# Mutating a minibinder against a TerB family tellurite resistance protein

The target is a TerB family tellurite resistance protein from Bacteroidaceae, or possibly one domain of it.

Target sequence: MKLLSKEMFASEIRQYVHHDNYDAIEIAQYAFLCYSDYIITDEKLKEVVYEIMMMDADSCMEMDRIELVNYIENMLCIKI

Starting binder: MTKEQRERKEKIYEKLYELYDKVFELFSREEAKKIFAERREVRRKNAGVTDLEEIFELGEAWIATLEEKIKEKQ

All structures and outcomes here are computed predictions, and none has been measured in an experiment.

## What does Leu16Phe do in the binder's first helix?

Leu16Phe is predicted to boost binding, and this mutant becomes the parent sequence. Leucine rests against target Ala57 alone, whereas phenylalanine also reaches Met54, Asp58 and Met61. Covering the greasy methionines probably outweighs the loss of a salt bridge between binder Arg39 and target Asp58.

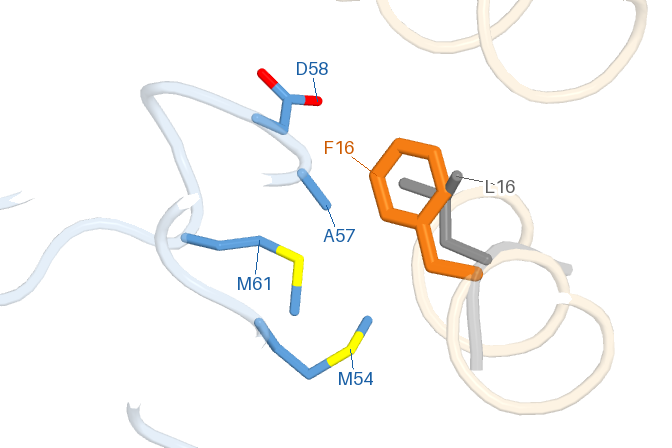
Leu16Phe, with the old side chain in gray, the new one in orange, and target Met54, Ala57, Asp58 and Met61 in blue. Here and below, any dashes link polar atoms that lie close in one sampled model; the description keeps to bonds found in a majority of the models.

## How does Ile55Tyr fare in the third helix?

The calculation strongly disfavors it. Isoleucine sits against target Cys60, while tyrosine shifts toward Asp58 and Ser59 and hydrogen-bonds to all three. Binder Phe16 loses target Met54, suggesting that the bulky ring disturbs the surrounding fit.

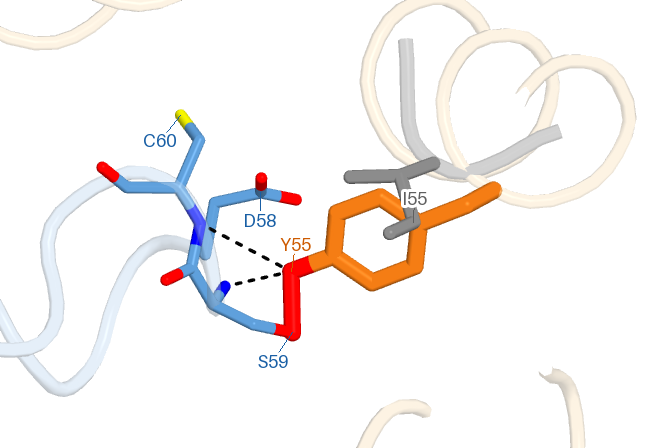
Ile55Tyr beside target Asp58, Ser59 and Cys60.

## What happens with Phe16Gln?

This mutant is a poorer predicted binder, so phenylalanine stays. Glutamine keeps target Ala57 and Met61 but gives up Met54 and Asp58. A polar amide seems less suited to this largely nonpolar patch than an aromatic ring.

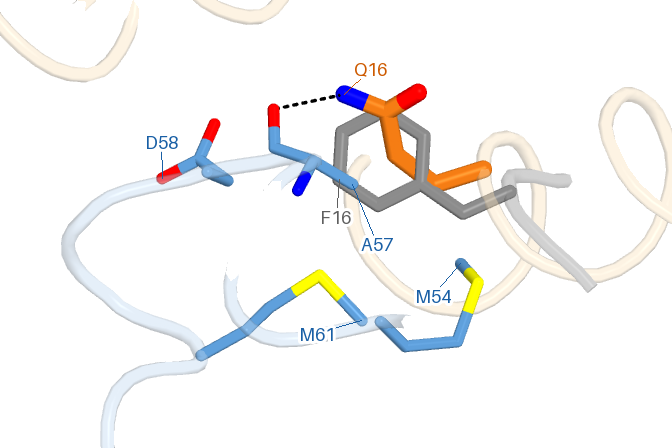
Phe16Gln with target Met54, Ala57, Asp58 and Met61.

## What comes of Ile12Tyr, one helical turn away?

The modelled interface deteriorates. Isoleucine only grazes target Asp58, while tyrosine leans on it and forms a hydrogen bond. These added contacts do not explain the decline.

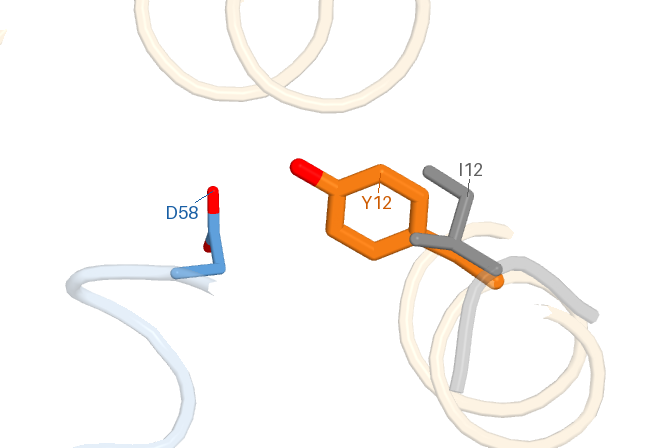
Ile12Tyr next to target Asp58.

## Does Arg29Lys matter in the second helix?

Predicted binding is essentially unchanged, and the parent sequence keeps arginine. Lysine stays against target Ser36, trading a hydrogen bond to its backbone and contact with target Met1 for a salt bridge to Asp37. The exchange appears about even.

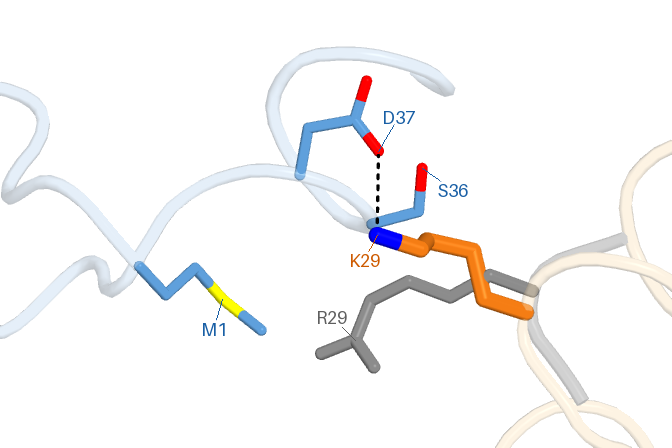
Arg29Lys near target Met1, Ser36 and Asp37.

## What about Arg29Tyr?

Arg29Tyr is predicted to destabilize the complex greatly. The ring lies against target Phe32 and Ser36, without arginine's hydrogen bond to the Ser36 backbone. Binder Ala32 loses target Phe32, and binder Phe16 loses target Met54. Crowding may be responsible, as may removing a positive charge near target Asp37.

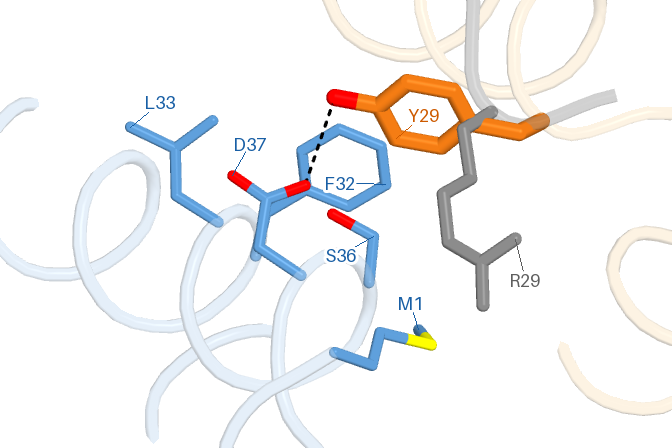
Arg29Tyr among target Met1, Phe32, Leu33, Ser36 and Asp37.

## How does Arg44Ala affect the complex?

It yields a much poorer predicted binder. Near the end of the second helix, arginine pairs with target Asp23 and lies along Ile25. Alanine is too short to hold either, which likely accounts for the drop.

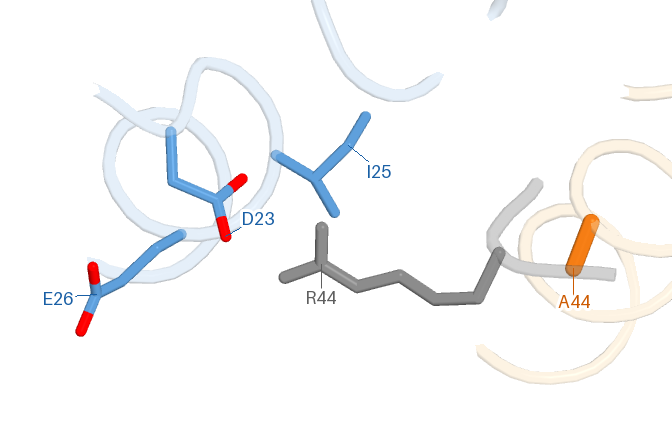
Arg44Ala with target Asp23, Ile25 and Glu26.

## What does Phe24Trp change in the first helix?

The mutation is predicted to diminish binding. Both rings nestle among target Phe32, Tyr35 and Met53, but tryptophan exchanges Tyr50 for Ser36, and binder Ala32 loses target Phe32. This hydrophobic site seems better sized for phenylalanine.

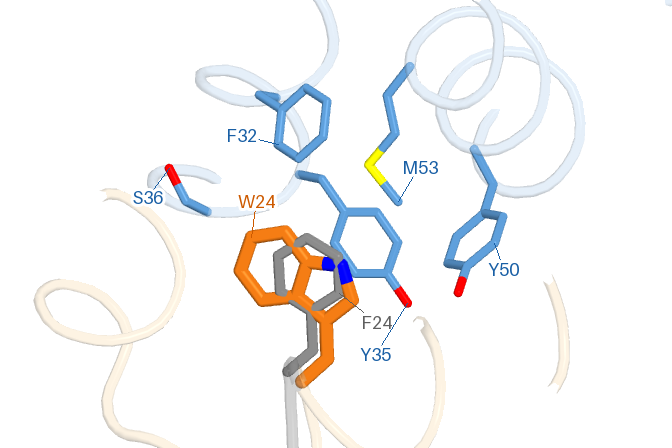
Phe24Trp amid target Phe32, Tyr35, Ser36, Tyr50 and Met53.

## Does Lys69Leu make a difference late in the third helix?

Lys69Leu is favored by the calculation and joins the parent sequence. Neither residue makes lasting contact with the target, although binder Tyr20 gains a hydrogen bond to target Asp56, and binder Arg43 settles against that same aspartate. The benefit is presumably indirect, perhaps through a steadier helical bundle.

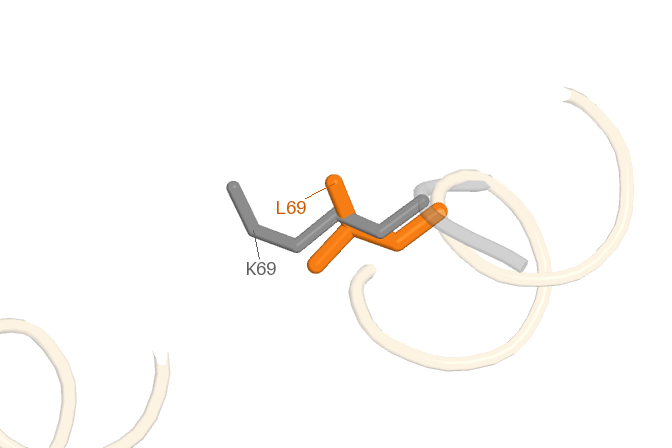
Lys69Leu, with no target residue close enough to draw.

## How does Tyr17Gln play out in the first helix?

The modelled interface improves, and the mutation is carried forward. Tyrosine touches target Tyr50, Glu51, Met54 and Met61 and hydrogen-bonds to Glu51, while glutamine makes just a backbone hydrogen bond with Tyr50.

Nearby, binder Lys9 gains contact with target Cys60 and Met61, including a hydrogen bond to the Cys60 backbone, as binder Tyr13 releases its bonds to both backbones. The smaller side chain may let its neighbors find a better arrangement.

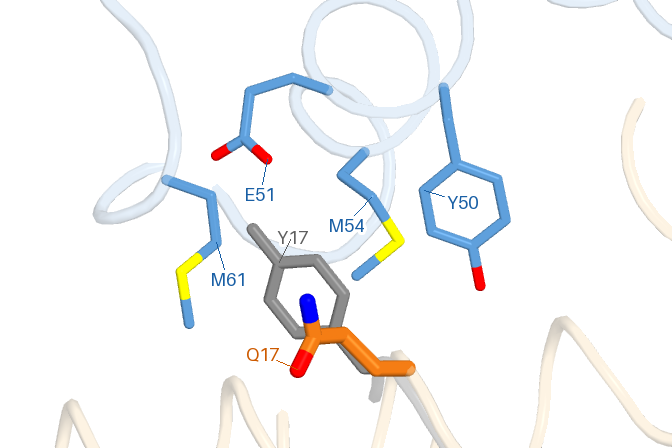
Tyr17Gln facing target Tyr50, Glu51, Met54 and Met61.

## What follows from Leu52Glu early in the third helix?

The calculation disfavors this mutant. Leucine brushes target Cys60, while glutamate has no stable partner, and binder Ile55 and Phe56 both lose the cysteine too. A charge here probably unsettles a small nonpolar cluster.

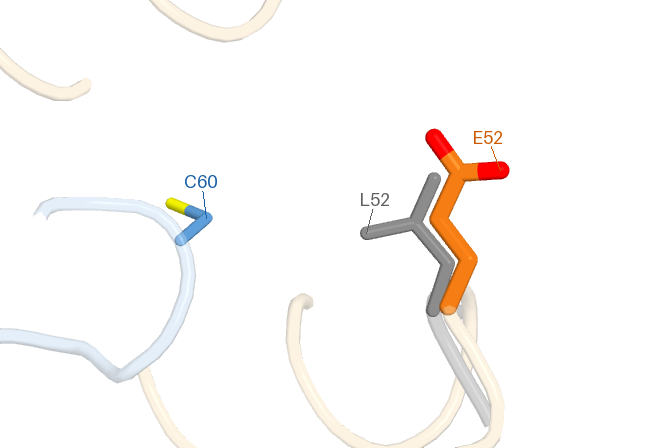
Leu52Glu near target Cys60.

## How does Arg29Lys fare in the current parent sequence?

The prediction again hardly moves, and arginine is retained. Both side chains touch target Ser36, and lysine adds a hydrogen bond to its backbone. Either long, positive residue seems to serve.

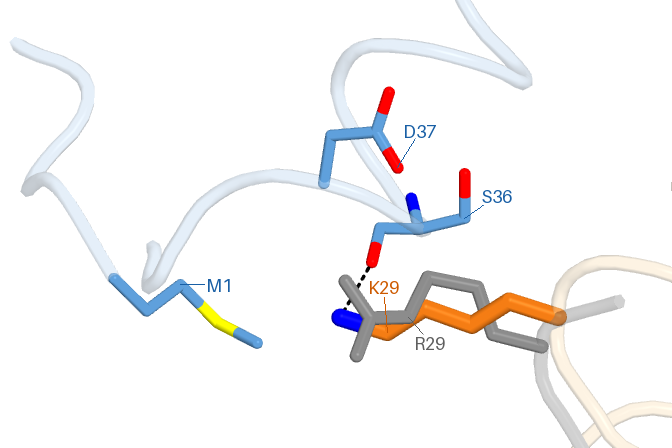
Arg29Lys alongside target Met1, Ser36 and Asp37.

## What is the effect of Arg44Leu?

Arg44Leu is predicted to destabilize the complex. Leucine only skims target Ile25 and cannot form arginine's salt bridge with Asp23, and binder Arg40 also loses its bridge to target Asp56. Together with the alanine mutant, this suggests that position 44 needs both reach and charge.

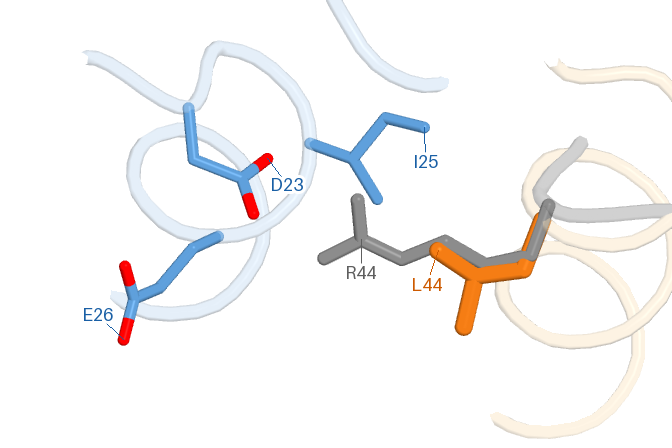
Arg44Leu beside target Asp23, Ile25 and Glu26.

## Where does Ile55Glu lead?

The modelled interface deteriorates sharply. Glutamate gives up isoleucine's contact with target Cys60 for a hydrogen bond to Ser59, and binder Lys9 loses its bond to the Cys60 backbone. As with tyrosine, polar bonding seems a poor substitute for a compact nonpolar fit, and target Asp58 may repel the new charge.

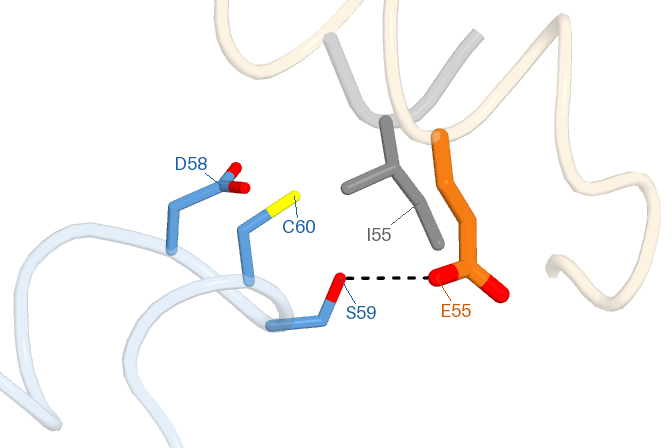
Ile55Glu with target Asp58, Ser59 and Cys60.

## What does Tyr13Asp do in the first helix?

It is predicted to diminish binding severely. Tyrosine spans target Glu51, Met54 and Met61 and hydrogen-bonds to Glu51, whereas aspartate retains only Met61. The likely costs are lost methionine coverage and a negative charge near the glutamate.

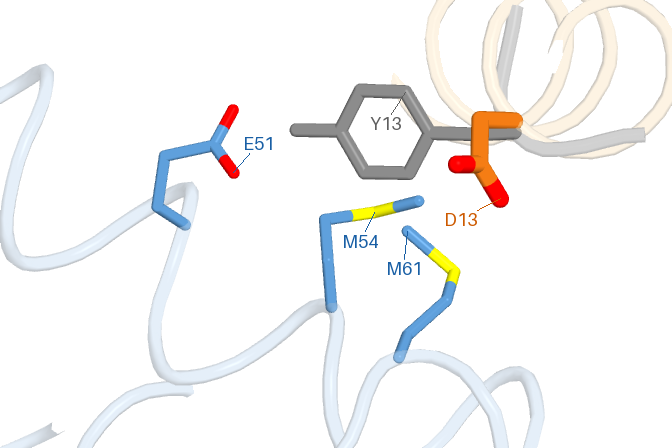
Tyr13Asp opposite target Glu51, Met54 and Met61.

## Does Arg39Gln matter in the second helix?

The calculation has no real preference, so arginine remains. Both residues hydrogen-bond to the backbone of target Ala57, a job that needs no charge, which may explain the tie.

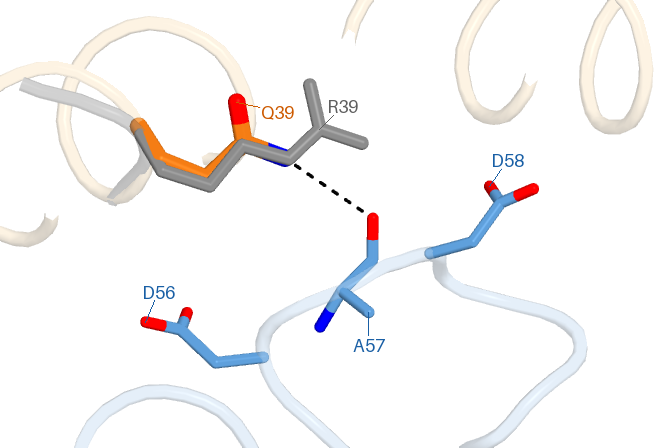
Arg39Gln near target Asp56, Ala57 and Asp58.

## How does Phe56His fare in the third helix?

This mutant is a far poorer predicted binder. Phenylalanine presses against target Cys60, but histidine makes no consistent contact, and binder Ile55 comes off the cysteine as well. The smaller, more polar ring apparently cannot sustain this cluster.

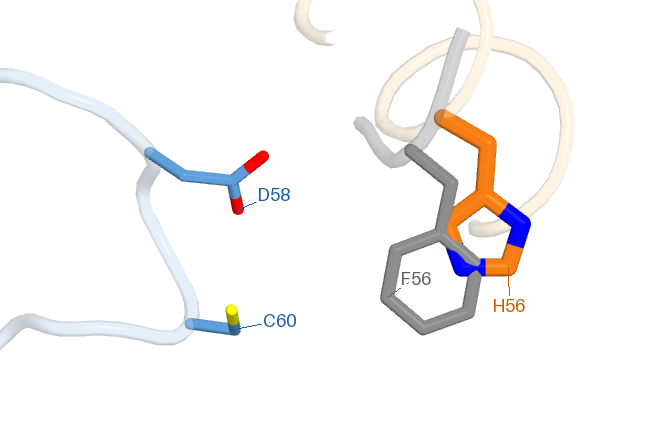
Phe56His with target Asp58 and Cys60.

## What happens with Arg43Tyr in the second helix?

Arg43Tyr is heavily disfavored by the calculation. Arginine fits against target Ile25, Asp56, Asp58 and Ser59, hydrogen-bonds to the Met55 and Asp56 backbones, and forms a salt bridge with Glu62. Tyrosine cannot be placed reliably, so its contacts are uncertain, but a neutral ring is unlikely to reproduce that network.

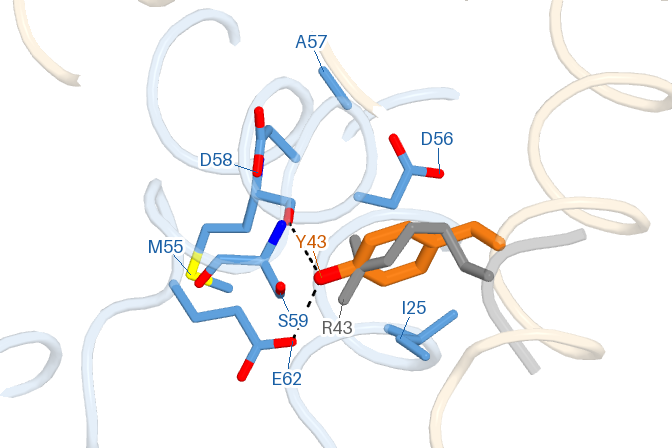
Arg43Tyr among target Ile25, Met55, Asp56, Ala57, Asp58, Ser59 and Glu62.

## What does Ile12Leu change?

Ile12Leu is predicted to stabilize the complex and is kept. Isoleucine rests on target Met61 in this parent sequence, while leucine only brushes Met61 and Asp58. However, binder Phe16 regains both, and binder Gln17 settles against target Tyr50. Leucine's shape may help its neighbors fit, a benefit the bulkier tyrosine did not show.

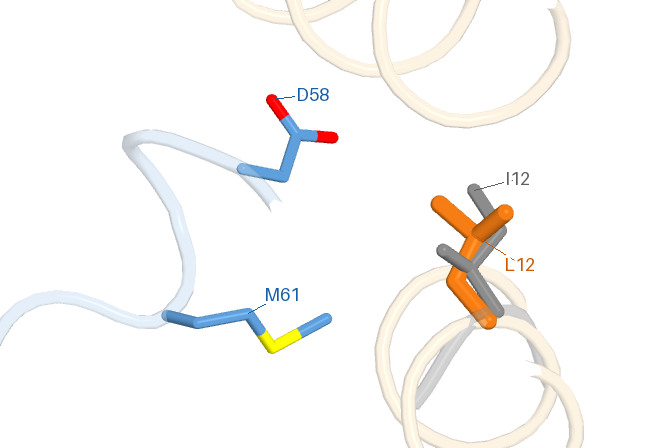
Ile12Leu beside target Asp58 and Met61.

## What does this target want from a binder?

The best design combines Ile12Leu, Leu16Phe, Tyr17Gln and Lys69Leu. It is a far better predicted binder than the start, and its interface is modelled with confidence.

Final binder: MTKEQRERKEKLYEKFQELYDKVFELFSREEAKKIFAERREVRRKNAGVTDLEEIFELGEAWIATLEELIKEKQ

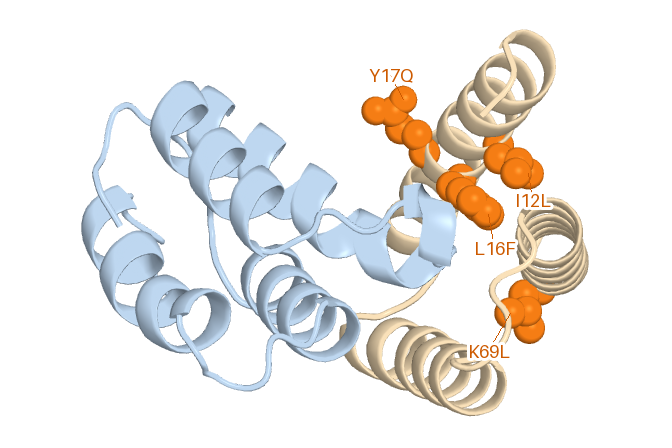
The whole final complex, with the target in pale blue, the binder in pale orange, and side chains that differ from the start as orange spheres.

The predictions favor aromatic rings at binder Tyr13 and Phe16 over target Met54 and Met61, and at binder Phe24 against target Phe32, Tyr35 and Met53. Around target Cys60, they prefer the binder's nonpolar Leu52, Ile55 and Phe56. For the acidic surface they favor long, positive side chains, with binder Arg43 reaching target Glu62 and binder Arg44 reaching target Asp23. Binder Arg40 similarly pairs with target Asp56, though no mutant probes it directly.

Elsewhere on the binder, the calculation prefers leucine at 12 and 69 and glutamine at 17, apparently for indirect reasons, and tolerates lysine at 29 and glutamine at 39. It argues against tyrosine at 12, 29, 43 or 55, tryptophan at 24, acidic residues at 13, 52 or 55, more polar replacements at 16 or 56, and shorter, uncharged ones at 44. Extra hydrogen bonds alone are a poor guide, since several mutants gain them and still lose predicted binding.